# Mutating a minibinder against a Roseivirga DUF1795 protein

The target was a DUF1795 domain-containing protein from Roseivirga, and the binder was a helical miniprotein of 71 residues. All structures and binding effects described here came from computation, not measurement.

Target sequence: MFLKMILPAILGVLLMPSQLSSNNESENLLYSIGDELEYLAQNGKFGITMPGEYTVSKVVGESTNTIKVTSTIGEETYLFSWTLHTELLGDHKGLADVSLESFNEQVQGDILNQDIYKYKSNEGKKATISLMEGQAICFYRVILMEQYQFQMVVVTGDTELDEAGKKFLDSFKYSE

Starting design: SREERIAELGERLLAARTDAERERVIRQMVEVNPSEHPLAMILVLNGMKDPENRRRAFAIYRRIAREAKAQ

Folding the sequences together gives this model.
Amino acid sequence: MFLKMILPAILGVLLMPSQLSSNNESENLLYSIGDELEYLAQNGKFGITMPGEYTVSKVVGESTNTIKVTSTIGEETYLFSWTLHTELLGDHKGLADVSLESFNEQVQGDILNQDIYKYKSNEGKKATISLMEGQAICFYRVILMEQYQFQMVVVTGDTELDEAGKKFLDSFKYSE
Amino acid sequence: SREERIAELGERLLAARTDAERERVIRQMVEVNPSEHPLAMILVLNGMKDPENRRRAFAIYRRIAREAKAQ
Repeated sequence: MFLKMILPAILGVLLMPSQLSSNNESENLLYSIGDELEYLAQNGKFGITMPGEYTVSKVVGESTNTIKVTSTIGEETYLFSWTLHTELLGDHKGLADVSLESFNEQVQGDILNQDIYKYKSNEGKKATISLMEGQAICFYRVILMEQYQFQMVVVTGDTELDEAGKKFLDSFKYSE
Repeated sequence: SREERIAELGERLLAARTDAERERVIRQMVEVNPSEHPLAMILVLNGMKDPENRRRAFAIYRRIAREAKAQ
């Protein structure tokens, strides 16, 4: 019997079990909060600036693979993920909506607000999600470009996004 | 394997009946999963049916996570 954790290829798989990658380019450096490290993928086509030392892992799906990049400091997690889909993605805005809905269902969250996430000429979704009956807050962004799906997540026990979290979310870059 | 230990700890957390037991298990979960323990904790505690037990368990977790950051 298959478990609930089998997801459609487009809906993102951020919270599924993953295999650790040994490809940590910063290797053995100790970092304080605020010692930022750049993560680049696909020959520098896109990336994000992580707030500290991070782990890269791969989640193997039925028809897609997702790369997760995570850094955890105290009770805060910063997660960037990307998926290269094998087929052309026709409806980026609709897929962003479905991605937010799927993520919120997985975390059993309560969406407090949501809006359009704009990056250059592309539009995705951003949301603030209450978790654990208000004991944690998640700041979520999703955007699709070409065959790529990007998700950015900050989970915190605080009631608002601090400067480090805002900087992380705003540091996403895509060439072209 | 680490994934098996994380799953076992999650099951033990859900089965725990006292805050002392919950605290012991939560400390191990934070130690064994340094990269994703906030998300992993939320996912596990979403399986806890009693809302008051869930709130107390998550409060214990937050204290432990804050202690780890302070070091």

The starting design met the target through helices 3 and 4 and the loop before helix 3. In that loop, the Ser35 backbone hydrogen-bonded to target Thr72, and Glu36 formed a salt bridge with target Lys68. On helix 3, Pro38 lay against target Thr72, Glu75 and Thr77, while Ile42 and Leu45 covered target Met132. Helix 4 brought Phe58 to the same methionine, paired Arg54 with target Glu133, and paired Arg62 and Arg66 with target Glu75.

Each mutant was built on the current lead, initially this design, and compared with it.

## 1. Leu45→Phe + Arg54→Lys

This mutant was predicted to bind far worse and was dropped. Both original residues had rested on target Met132, and the arginine had also paired with target Glu133. The mutant could not be placed reliably on the target, so its contacts were unknown. Crowding by the ring or the shorter reach of lysine may have been responsible.

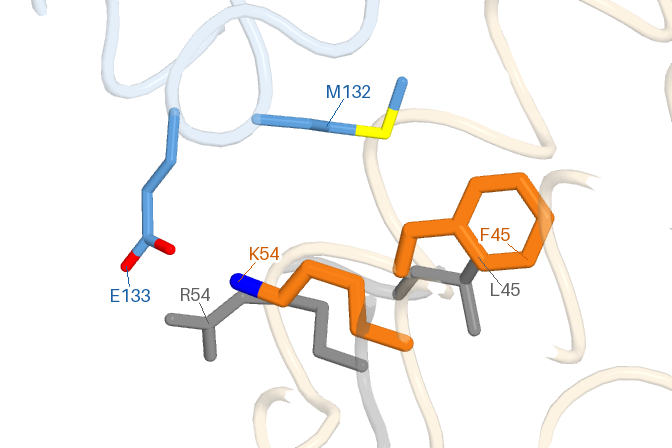
Leu45→Phe and Arg54→Lys beside target Met132 and Glu133, with old side chains in gray, new ones in orange and target residues in blue. These views use one predicted model apiece and draw its polar contacts as dashes; the description keeps to bonds found in a majority of the models.

## 2. Ala15→Arg

Ala15→Arg was predicted, with some doubt, to bind more weakly and was not kept. Neither residue made lasting contact with the target from this helix 1 position. Binder Leu39 lost touch with target Val155, but nothing local explained the result.

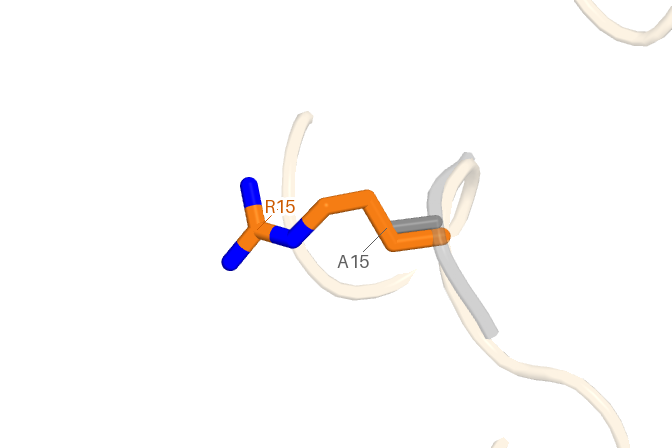
Ala15→Arg, with no target residue near enough to draw.

## 3. Pro38→Phe + Ala68→Leu

Together these were predicted to bind better, and the mutant became the current lead. Phe38 kept the proline's contacts with target Glu75 and Thr77, left Thr72, and reached Val155 and Thr156. Binder Ser35 gained hydrogen bonds to target Thr55, Thr70 and Thr72. The larger ring plausibly covered nonpolar surface beyond the reach of proline. Position 68 on helix 4 stayed off the target, although an indirect contribution from leucine could not be excluded.

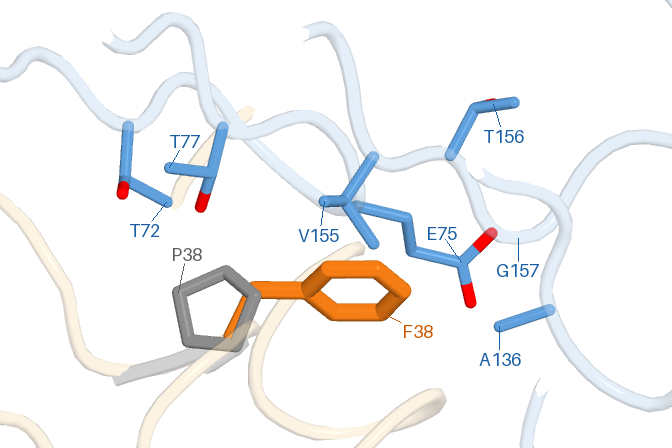
Pro38→Phe among target Thr72, Glu75, Thr77, Val155 and Thr156.

## 4. Lys69→Arg

This conservative swap was predicted to destabilize the complex, so lysine stayed. Near the end of helix 4, Lys69 had lain against target Ile73 and Gly74, whereas arginine met only Gly74. Since the charge was unchanged, a poorer fit of the broad guanidinium group seemed the likely cause. A new salt bridge between binder Arg55 and target Glu133 did not compensate.

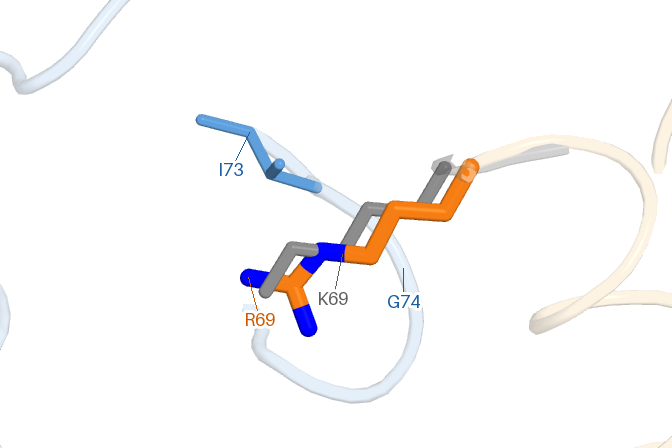
Lys69→Arg next to target Ile73 and Gly74.

## 5. Val30→Ile

The Val30→Ile mutant was predicted to bind more tightly and took over as the current lead. This helix 2 position had no persistent target contact before or after. Elsewhere, binder Phe38 reached target Gly157, binder Ile42 reached target Ala136, and the binder's Leu39 backbone hydrogen-bonded to target Thr77, while binder Asn46 and Arg62 gave up some contacts. The extra methyl group may have adjusted the binder's internal packing and, through it, the seating of helix 3.

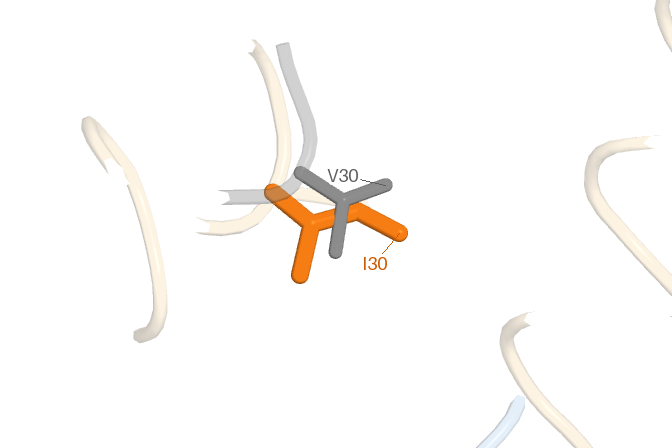
Val30→Ile, with no target residue within drawing distance.

## 6. Arg2→His + Ala7→Phe + Gly47→Trp

The triple mutant was predicted to bind worse and was set aside. None of the original residues had steadily engaged the target. Phe7 on helix 1 now touched target Lys4 and Leu7, Trp47 on helix 3 touched target Ile6, and His2 remained free. Binder Asn46 lost its hydrogen bond to target Gln108. Added contact with the target's N-terminal segment was therefore not enough, and the loss could not be assigned to any one mutation.

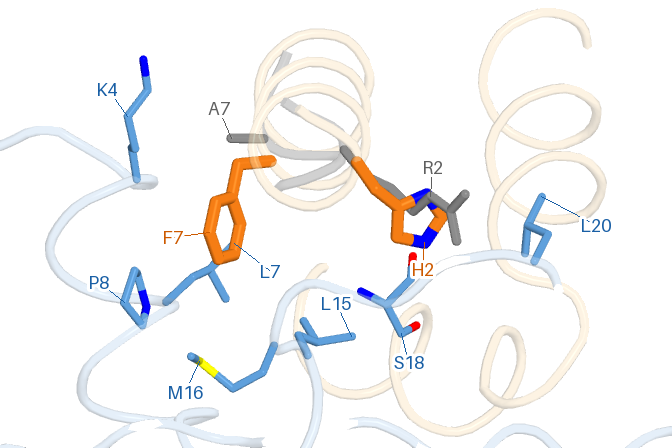
Arg2→His and Ala7→Phe near target Lys4, Leu7, Pro8, Leu15 and Met16.

## 7. Lys69→Arg

On the lead that now carried Ile30, Lys69→Arg was again predicted to bind more weakly and was rejected. As before, arginine held target Gly74 but let go of Ile73. The hydrogen bond from the binder's Leu39 backbone to target Thr77 also disappeared. The same local loss in both backgrounds strengthened the inference that lysine's slimmer chain suited this spot.

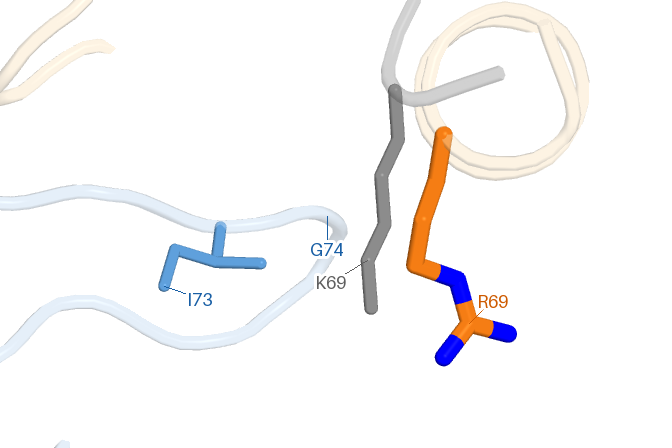
Lys69→Arg with target Ile73 and Gly74.

## 8. Glu3→Ala + Ser35→Gly

This pair was predicted to destabilize the complex and was not carried forward. On helix 1, alanine lost the contact that Glu3 had made with target Pro17. In the loop, Gly35 preserved backbone bonding to target Thr72 but lacked the hydroxyl that had bonded to target Thr55 and Thr70. Those missing bonds, a floppier loop or the change at position 3 could each have contributed.

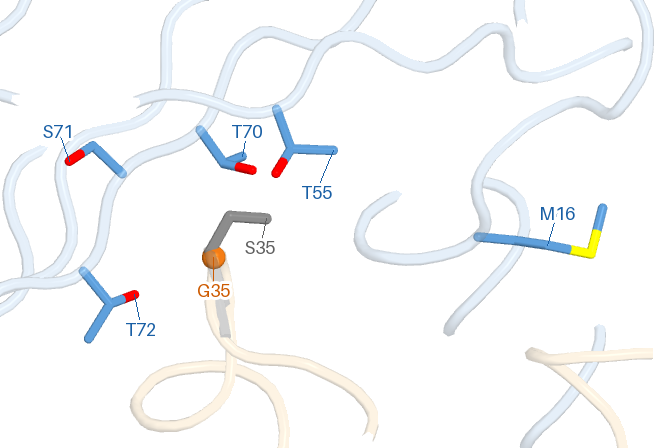
Ser35→Gly facing target Thr55, Thr70, Ser71 and Thr72.

## 9. Glu3→Tyr + Ala65→Arg

The mutant was predicted to bind far more weakly, leaving the lead unchanged. Tyr3 traded target Pro17 for Pro8, Leu11, Gly12 and Leu15, hydrogen-bonding to the backbone there. On helix 4, Arg65 replaced alanine's contact with target Gly74 by a salt bridge to target Glu75. These looked like gains, but the binder shifted, and its Ser35 lost target Thr70 and its backbone pairing with Thr72. The new side chains may have favored a poorer overall placement.

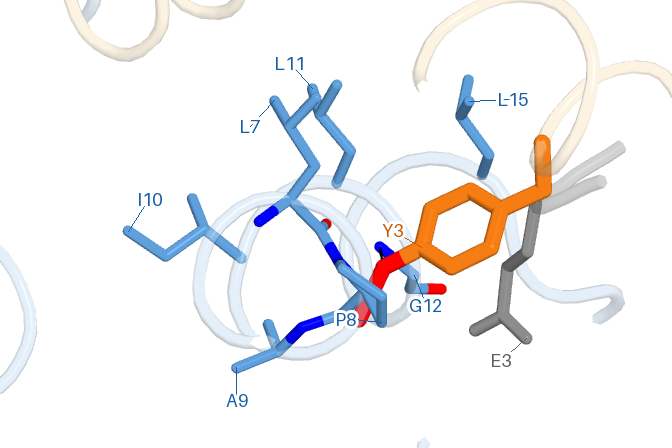
Glu3→Tyr alongside target Pro8, Leu11, Gly12 and Leu15.

## 10. His37→Ala

Predicted binding was about the same with His37→Ala, and the lead was retained. Alanine gave up the histidine's contact with target Thr72 at the start of helix 3. The binder shifted, loosening Ser35 as in the previous mutant, while its Leu39 gained target Leu11 and Val155. These changes may have cancelled out, and the histidine ring appeared dispensable.

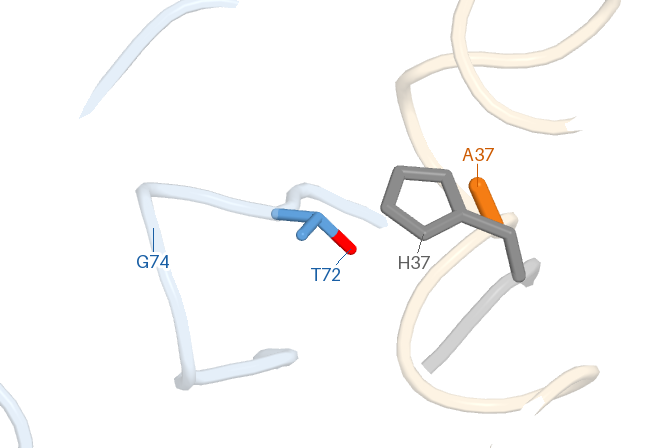
His37→Ala near target Thr72 and Gly74.

## 11. Glu36→Trp + His37→Leu

This combination was predicted to destabilize the complex severely and was discarded. Glu36 had supplied a salt bridge to target Lys68 and a backbone hydrogen bond to target Thr72. Tryptophan made neither, lying instead against target Leu11 and Thr70, while Leu37 only grazed target Thr72. Because position 37 had tolerated alanine, loss of the glutamate was the likelier cause, although leucine was never tested alone.

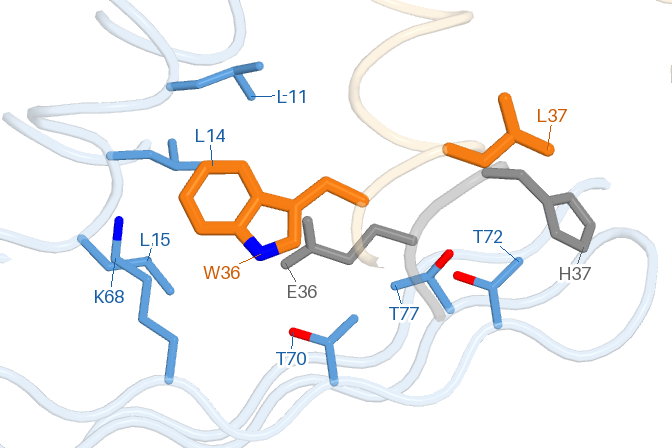
Glu36→Trp and His37→Leu with target Leu11, Leu15, Lys68, Thr70 and Thr72.

## 12. Glu3→Met

With Glu3→Met, the design was predicted to bind worse, so glutamate remained. The contact with target Pro17 faded to a light brush against Pro17 and Ser18. Farther away, binder Phe38 lost target Glu76 and Gly157, and binder Leu39 lost its bond to target Thr77. This suggested that helix 1 could influence the seating of helix 3, though the contacts did not show how.

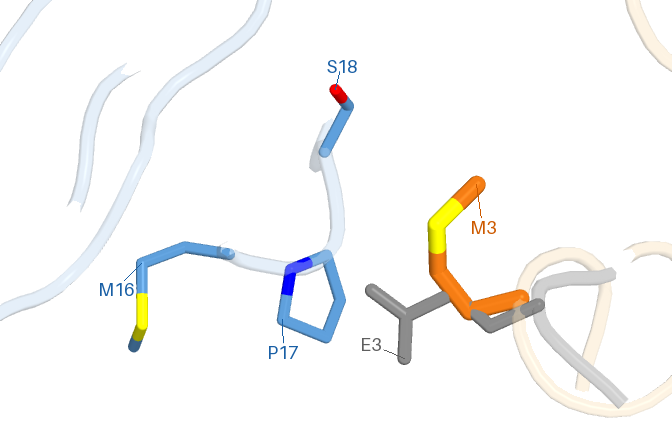
Glu3→Met beside target Met16, Pro17 and Ser18.

## 13. Asn46→Ser

Asn46→Ser left predicted binding essentially unchanged and was not adopted. From helix 3, asparagine had hydrogen-bonded to target Gln108 and touched target Met132, and the shorter serine scarcely reached either. Those contacts apparently added little, as is common for polar groups that can bond to water instead.

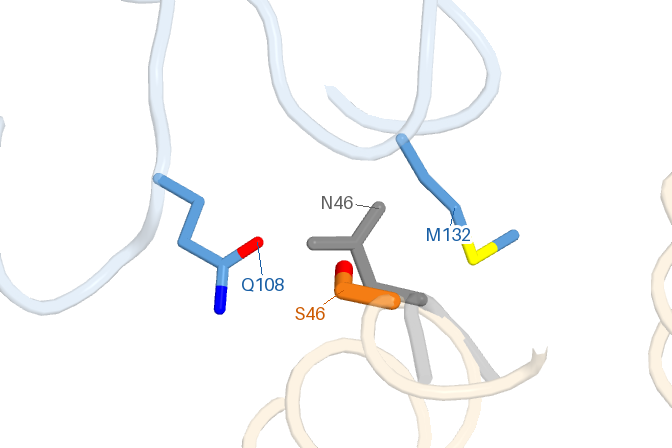
Asn46→Ser near target Gln108 and Met132.

## 14. Arg54→Tyr + Arg66→His

Replacing these helix 4 arginines gave a mutant predicted to bind much worse, and it was dropped. Tyr54 still lay on target Met132 but offered target Glu133 a hydrogen bond in place of a salt bridge. His66 lost the arginine's pairing with target Glu75, and binder Leu39 lost its bond to target Thr77. Removing positive charge opposite acidic residues was a plausible cause, with the share of each mutation unresolved.

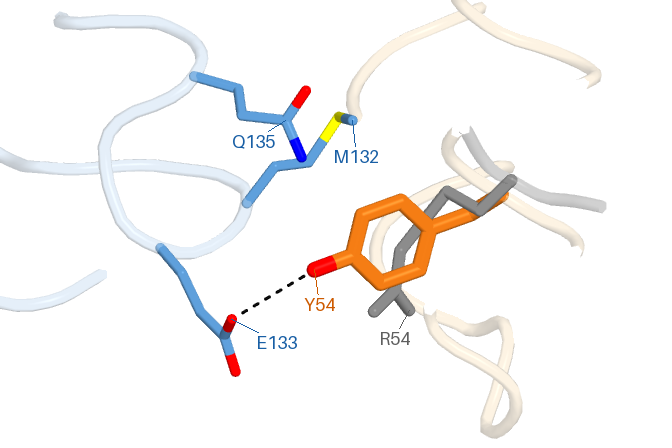
Arg54→Tyr against target Met132, Glu133 and Gln135.

## 15. Met29→Leu + Pro34→Phe + Pro51→Glu

These mutations were together predicted to stabilize the complex, and all were kept. Positions 29 on helix 2 and 51 on helix 4 stayed off the target, and loop residue Phe34, like the proline, only skimmed target Thr72. Nearby, the binder's His37 and Phe38 backbones gained hydrogen bonds to target Thr72 and Thr77, respectively, and its Leu39 met target Val155. Binder Arg54 lost its salt bridge to target Glu133. The benefit seemed indirect, perhaps from a backbone relieved of prolines or from altered internal packing.

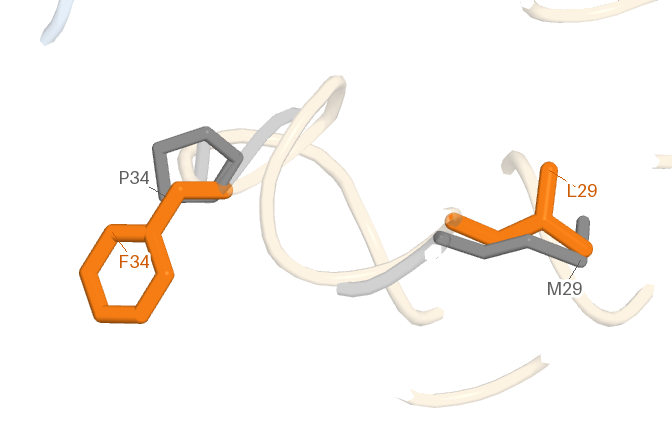
Pro34→Phe and Met29→Leu, with no target residue close enough to show.

## The final design

Mutant 15 was the best overall and was predicted to bind far better than the start, with a confidently modelled interface. It carried Met29→Leu + Val30→Ile + Pro34→Phe + Pro38→Phe + Pro51→Glu + Ala68→Leu.

Final sequence: SREERIAELGERLLAARTDAERERVIRQLIEVNFSEHFLAMILVLNGMKDEENRRRAFAIYRRIARELKAQ

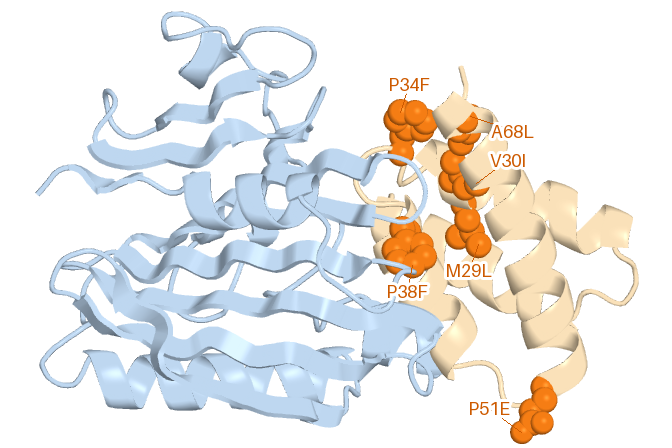
The final complex, with the target in pale blue, the binder in pale orange and side chains that differ from the start as orange spheres.

## What this target wants from a binder

The predictions favored a polar loop held against the target's strands: a small hydroxyl at binder position 35 for target Thr55 and Thr70, an acid at binder position 36 for target Lys68, and backbone hydrogen bonds to target Thr72 and Thr77. Beside it they favored a hydrophobic face, with an aromatic at 38 and leucine at 39 reaching target Val155, and binder Ile42, Leu45 and Phe58 surrounding target Met132.

On helix 4, the favored designs kept arginine opposite target Glu75 and lysine at position 69 against target Ile73. Binder positions 37 and 46 tolerated smaller side chains, and Ile30 showed that a residue off the interface could improve predicted binding.

The predictions argued against arginine at binder position 69 and against replacing binder Glu3. From combined mutations only, they also disfavored glycine at 35, bulky aromatics at 36 or 45, and removing Arg54 and Arg66 together. Mutants that added large rings against the target's N-terminal segment gained contacts there yet were predicted to bind worse.